The target was a TetR family transcriptional regulator from Thalassospira.

Target sequence: MGKYHHGDVRNVLLQKAENILNEEGPSGLSLRRLARMTGVSEAAPYRHFDGKDGILAAVAIDAFERFAERLENVAANVQKHEERIMALGAAYVHFAVDFPQHFRLIFGRERPPLDQYPELREAADNAFDVLQRAVTSVDRRADMTLNEAATAYNRALAAWSRAHGIAMLVIDGMIVPPADQELDDFVLGLLAEDLTAPENS

Starting nanobody (both chains numbered sequentially): QVQLVESGGGLVQPGGRLRLSCAASGFTAFLNRMQWYRQSPGTERELVAAIRNFMPGTDYGDSVKGRFTISRDNAKTTVYLEMNSLKPEDTATYYCSARVLGRDYWGRGTQVTVSS

A model of the two together, with the target as the first chain:
Amino acid sequence: MGKYHHGDVRNVLLQKAENILNEEGPSGLSLRRLARMTGVSEAAPYRHFDGKDGILAAVAIDAFERFAERLENVAANVQKHEERIMALGAAYVHFAVDFPQHFRLIFGRERPPLDQYPELREAADNAFDVLQRAVTSVDRRADMTLNEAATAYNRALAAWSRAHGIAMLVIDGMIVPPADQELDDFVLGLLAEDLTAPENS
Amino acid sequence: QVQLVESGGGLVQPGGRLRLSCAASGFTAFLNRMQWYRQSPGTERELVAAIRNFMPGTDYGDSVKGRFTISRDNAKTTVYLEMNSLKPEDTATYYCSARVLGRDYWGRGTQVTVSS
């Protein structure tokens, strides 16, 4: 039986919640189960979290931060625009494969309401800002008109949509990467297809 | 050409209601963040309401919370501001704004006057 300070208890509860999410999805998570699994009183989780949604919000904040960090690392290490877009797409899919339940949480309907959780809204806003800036950073000129900015934003949205589609098809098992190929290479191969070009160009 | 065009302003008595519209035509997709600001003479522009497309949500200035509602139409080409229980203090020029890639773009504004 471990002794926990107030801050230590919160972190231990979050660690167990993350493990349950990974193994069972959000449906396996409850404050009572967390108390039982960590050996704390049944009241202790309620002192740290506003119900199940409060725990899910804390997990989602961490997921948004890790997601944003991965995208920032790509943007910092890959300078050429086209290569950076491809690398961002691969990193996006790799995050989904590494953390499928966190991915479904932050992009799906089980995410707690952003209006109730200001820190979650801040984390989501920051992650989205990172995504936009990483995809479009070379297009941010001081003299951009609304039309030019909107065009750049739409291109970022299209790139995001394509990566998101690949991610969902993979984690849902609709497409299965070949066993003899690294995931990133499989994803890059799909992203390299120019759907508007003839097959022999 | 993308342009922001406000409409729906006018003169109304205290306690009345108005619906402002902002048309943002020329896009194949909606902008992520649309906003309403207002400005009275001698003051700075003040955020009234904002609406997001990604991670959908709304924000309101403290002075209008509970009285004003921001929304989008089903085609997402028009953003609305439903203004209820209007007060003389709501008298201002109301501006539609789009935030794109960290920069604000503005319409020309529409006048709302609340007076007996």

All structures and outcomes described here were computer predictions, and none was measured in the lab.

## Candidate 1: L31->P

The first mutation, L31->P, fell in the nanobody's CDR1, where the leucine only grazed the target's L146 and A150. It was expected to help, and this candidate became the current lead.

The proline itself just brushed the target's Y153, but its surroundings shifted. The binder's T28 gained a hydrogen bond to the target's N154, while framework residue V2 settled against A150 and made a backbone hydrogen bond to N147. Some packing by the binder's N32 and L101 was lost. Proline restricts the backbone, so it may have held the loop in a shape that suited its neighbours.

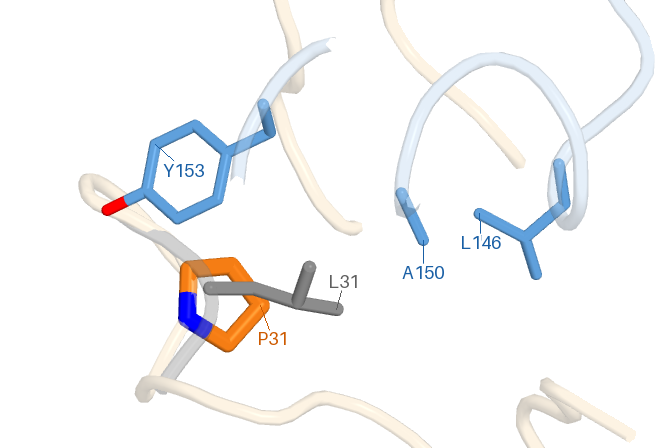
L31->P near the target's L146, A150 and Y153, with the old side chain in gray, the new one in orange and target residues in blue. Only one of the repeated predictions is pictured each time, with dashes for its possible hydrogen bonds; the description keeps to bonds found in a majority of the models.

## Candidate 2: P31->W

Next, P31->W replaced that proline, and its light touch on the target's Y153, with the largest side chain available. This candidate came out behind in the prediction.

The tryptophan packed against the target's L131, Q132, Y153, L157 and W160, and its backbone hydrogen-bonded to Y153. However, the binder's V2 lost its hold on N147 and A150, and its F54 left the target's F107. Accommodating the ring, or giving up proline's rigidity, probably cost more than the new packing returned.

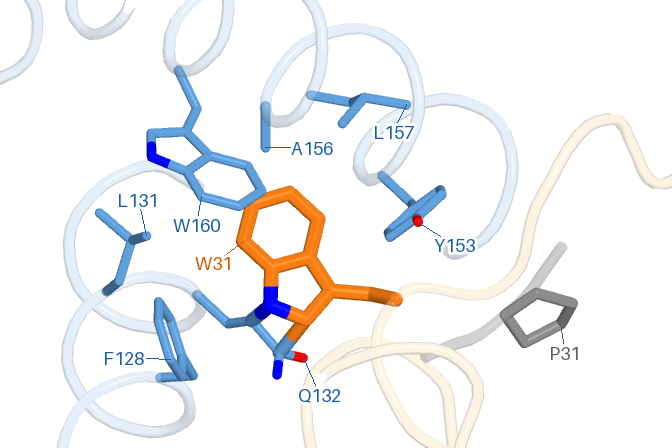
P31->W with target residues including L131, Q132, Y153, L157 and W160.

## Candidate 3: Y105->M

In CDR3, Y105 lay against the target's T145, L146 and A149 and hydrogen-bonded to the backbone of M144. Y105->M left predicted binding about the same, and the lead kept its tyrosine.

Methionine packed on all of those residues without the hydrogen bond. Elsewhere the binder gained some packing through CDR2 but lost CDR1 backbone hydrogen bonds to the target's Y153. A flexible, greasy side chain apparently covered this patch about as well as a ring.

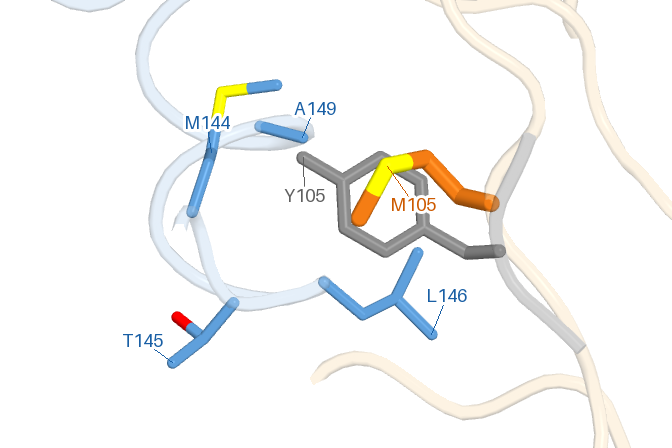
Y105->M beside the target's M144, T145, L146 and A149.

## Candidate 4: R103->Y

R103->Y removed a CDR3 arginine that hydrogen-bonded to the backbone of the target's R141 and A142. The prediction was essentially unchanged, so the mutation was not kept.

The tyrosine rested against the target's R140 and R141 instead. Packing may have compensated for the lost hydrogen bonds, or this position may simply have contributed little.

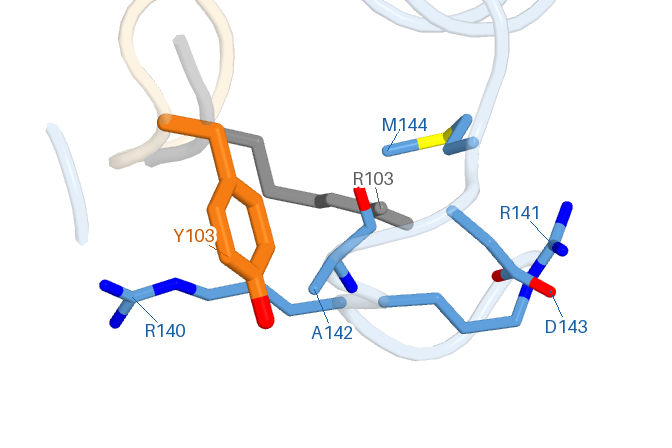
R103->Y alongside the target's R140 through M144.

## Candidate 5: L101->Y

The binder's L101, also in CDR3, nestled against the target's Q132, A149 and A152. L101->Y was predicted to diminish binding sharply.

The tyrosine packed on A152 and Y153 and hydrogen-bonded to their backbone, but no longer met Q132 or A149. Over in CDR2, the binder's R52 and D59 lost their salt bridges to the target's D125 and R121. A long, rigid ring probably could not fit the leucine's spot without shifting the whole nanobody.

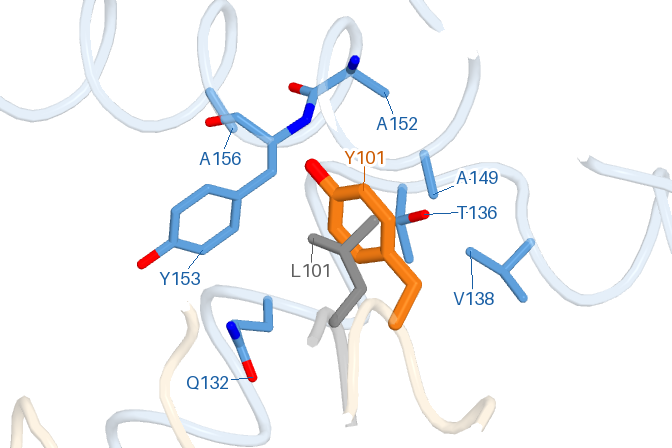
L101->Y among target residues including Q132, A149, A152 and Y153.

## Candidate 6: A29->D

Back in CDR1, A29->D put a negative charge where alanine had lightly touched the target's Y153, N154 and L157. The result was expected to be a weaker binder.

Aspartate found no lasting partner, and the contacts that the binder's V2 and T28 had gained in candidate 1 disappeared. With no positive charge among those target residues, it likely preferred water and unsettled the loop.

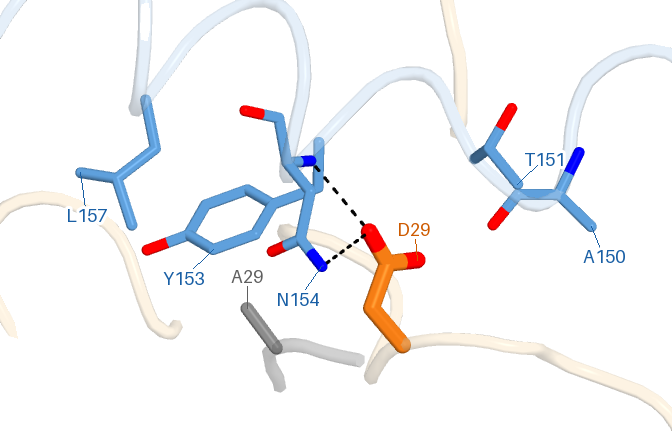
A29->D near target residues including Y153, N154 and L157.

## Candidate 7: F27->R

F27->R exchanged a CDR1 phenylalanine, packed on the target's L146 and A150, for a long, charged side chain. It was expected to hurt badly.

The arginine made no stable contact with the target. Again the binder's V2 let go of N147 and A150, and its T28 lost the hydrogen bond to N154. This nonpolar patch offered little to a charge, and the ring may also have been supporting the residues around it.

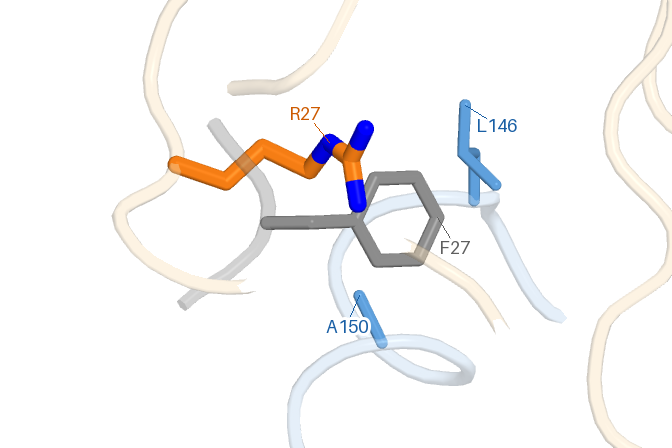
F27->R opposite the target's L146 and A150.

## Candidate 8: M55->I

In CDR2, M55 packed against the target's F64, R111 and L114. M55->I came out ahead in the prediction and joined P31 in the current lead.

Isoleucine kept F64 and R111 and reached F128 in place of L114. The binder's R52 also packed against the target's D125, although its F54 lost touch with F107. A branched side chain has less freedom to give up on binding than methionine, and it may have fitted more snugly by the target's aromatic rings.

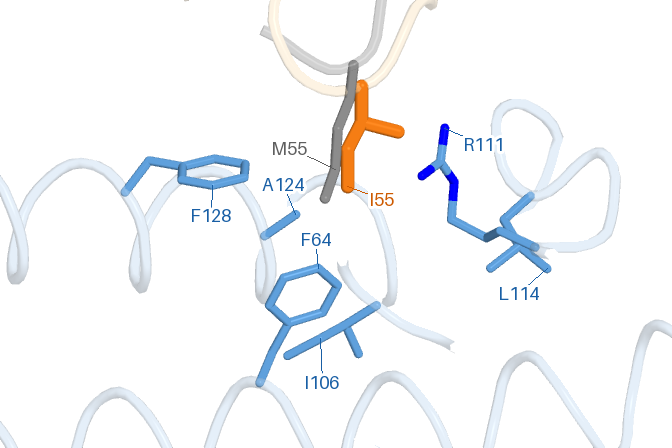
M55->I among target residues including F64, R111, L114 and F128.

## Candidate 9: F27->V

In the current lead, the binder's F27 rested on the target's A150 and Y153. F27->V kept the position hydrophobic but made it smaller, and the candidate fell far behind in the prediction.

Valine scarcely reached A150. The binder's V2 came off that residue too, and its I55 lost the target's F128. Together with the arginine result, this suggested that the position needed both bulk and a nonpolar surface.

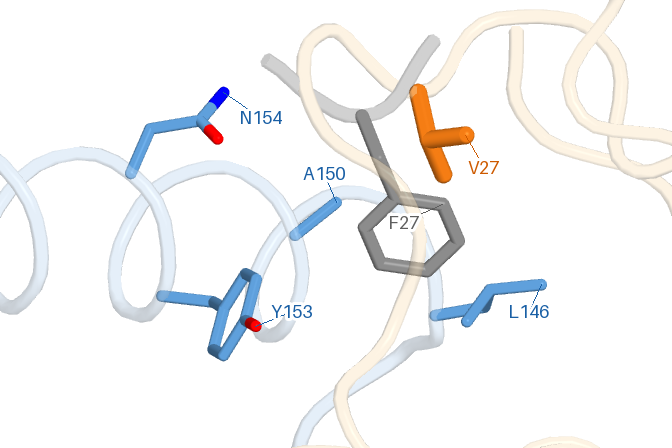
F27->V near the target's L146, A150, Y153 and N154.

## Candidate 10: D59->Q

The binder's D59, in CDR2, formed a salt bridge with the target's R121. D59->Q, which neutralized it, was expected to give a much weaker binder.

The variant could not be placed on the target with confidence, so there were no new contacts to read. The negative charge plausibly mattered because the binder's own R52 sat near R121, and the aspartate could have eased the repulsion between them.

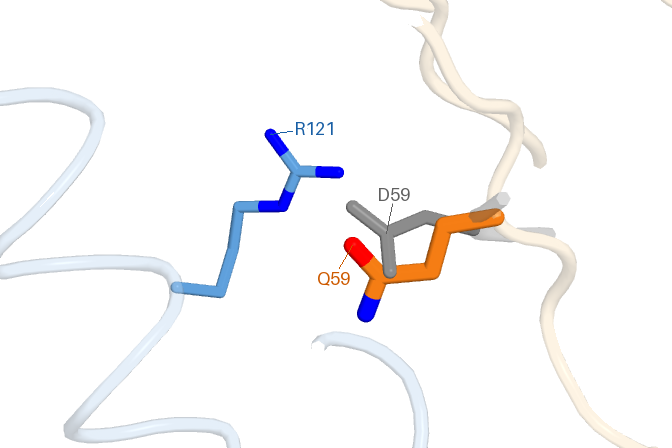
D59->Q next to the target's R121.

## Candidate 11: V100->L

V100->L lengthened a CDR3 side chain that packed on the target's A149 and Y153. It was predicted to boost binding and was carried into the current lead with P31 and I55.

Leucine touched the same residues, and the gains appeared elsewhere. The binder's R33 packed on the target's D125, F54 reached L157, and the backbone of T58 hydrogen-bonded to D115. The extra carbon may have filled the space better and seated the nanobody slightly differently, though the local contacts alone did not explain the result.

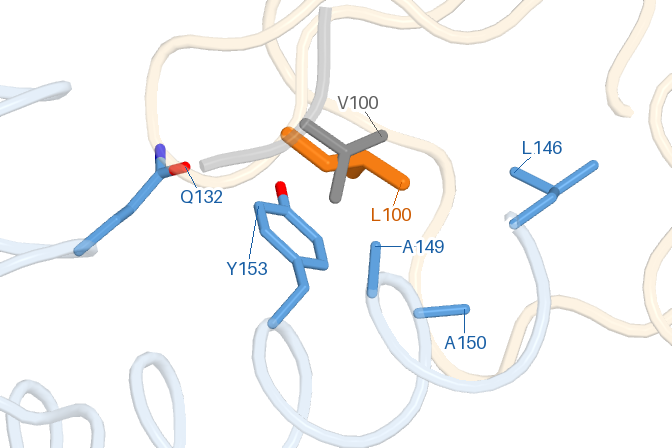
V100->L with target residues including A149 and Y153.

## Candidate 12: L101->H

The neighbouring L101 still packed on the target's Q132, A149 and A152, and its backbone hydrogen-bonded to Q132. L101->H was expected to hurt severely.

No reliable binding arrangement emerged for this variant. Histidine is smaller than tyrosine, but both are flat rings with polar groups, so the site seemed to prefer leucine's branched, aliphatic shape.

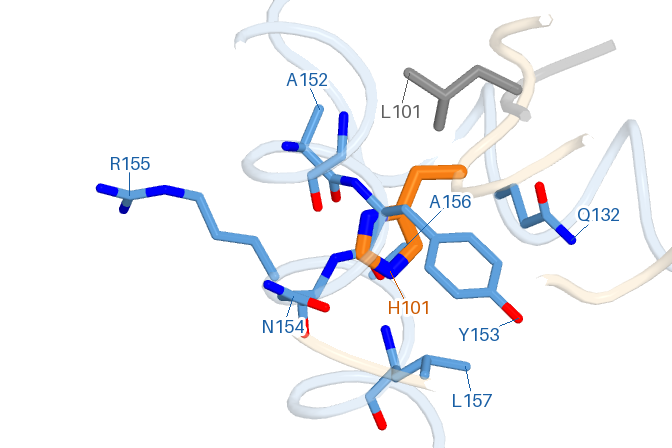
L101->H laid onto the lead's pose, near target residues including Q132, A152 and Y153.

## Candidate 13: G57->L

G57->L added a side chain in CDR2, where glycine only skimmed the target's L114 and D115. This candidate came out far behind in the prediction.

Leucine packed on L114, D115 and R121, but the binder's T58 lost its backbone hydrogen bond to D115, D59 stopped packing on R121, and L101 slipped off A149. The added bulk probably crowded out useful contacts, or the loop needed a bend that glycine makes most easily.

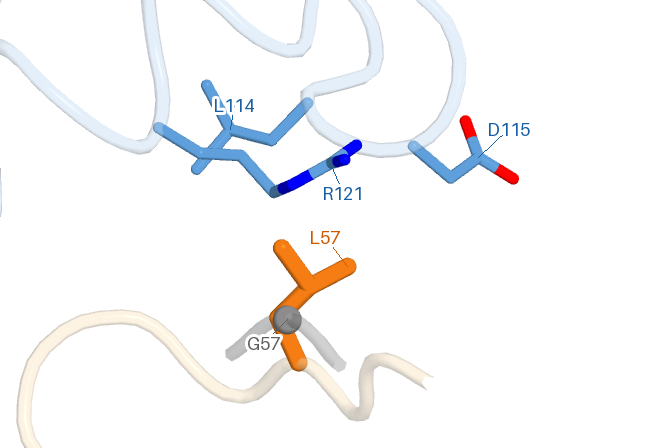
G57->L against the target's L114, D115 and R121.

## Candidate 14: P56->A

One position earlier, the binder's P56 made only glancing contact with the target's L114. P56->A was expected neither to help nor to hurt, and the proline stayed.

Alanine touched L114 just as faintly. Unlike position 31, this spot showed no sign of benefiting from proline's rigidity.

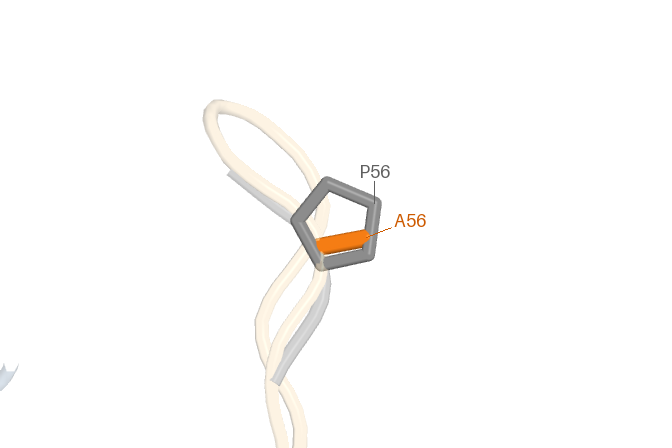
P56->A, with no target residue close enough to be drawn.

## Candidate 15: T28->N

In CDR1, T28 packed against the target's N154 and hydrogen-bonded to it. T28->N came out level with the current lead in the prediction and was not adopted.

Asparagine kept the packing without the hydrogen bond. That bond alone was therefore unlikely to explain the changes seen in candidates 1, 6 and 7.

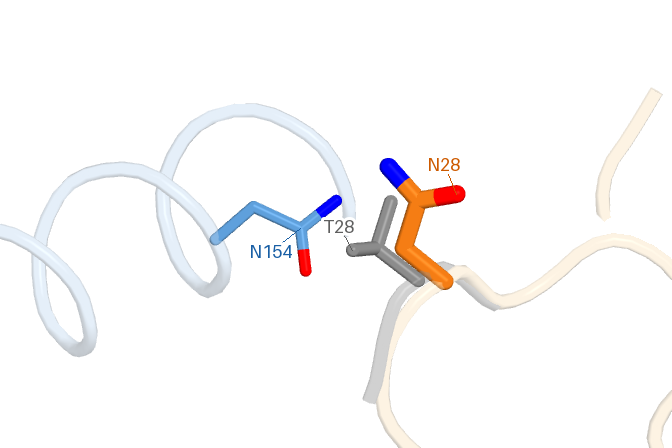
T28->N beside the target's N154.

## The final design and the target's preferences

The best design was candidate 11, carrying L31->P + M55->I + V100->L. It was expected to be a much stronger binder than the starting nanobody, and its interface was modelled with confidence.

Final sequence: QVQLVESGGGLVQPGGRLRLSCAASGFTAFPNRMQWYRQSPGTERELVAAIRNFIPGTDYGDSVKGRFTISRDNAKTTVYLEMNSLKPEDTATYYCSARLLGRDYWGRGTQVTVSS

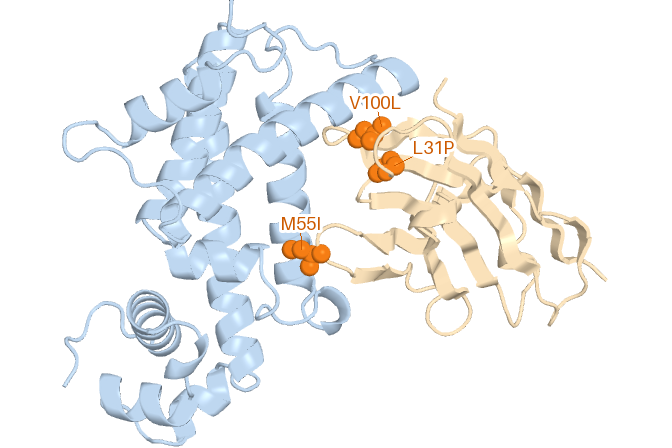
The final complex, with the target in pale blue, the binder in pale orange and the side chains that differ from the start as orange spheres.

The predictions favored hydrophobic coverage of two target regions. Along the helix bearing L146, A149, A150, A152 and Y153, the binder did best with a large nonpolar ring at 27 and leucines at 100 and 101, supported by V2, L4 and Y105. Around the target's F64, F128, L157 and W160, the binder's F54 and a branched I55 supplied the packing.

Charged contacts completed the modelled interface. The binder's R33 and R52 paired with the target's D125, and its R99 with D129, while an acidic residue at binder position 59 was favored next to the target's R121. Loop shape also seemed to count, with proline preferred at binder position 31, alanine at 29 and glycine at 57. Positions 28, 56, 103 and 105 each tolerated the one substitution tried.

The predictions argued against a charged or small side chain at binder position 27, an acid at 29, a polar ring at 101, a neutral amide at 59, and bulk at 31 or 57. Here, a side chain that touched more of the target could still lower predicted binding when its neighbours lost their grip.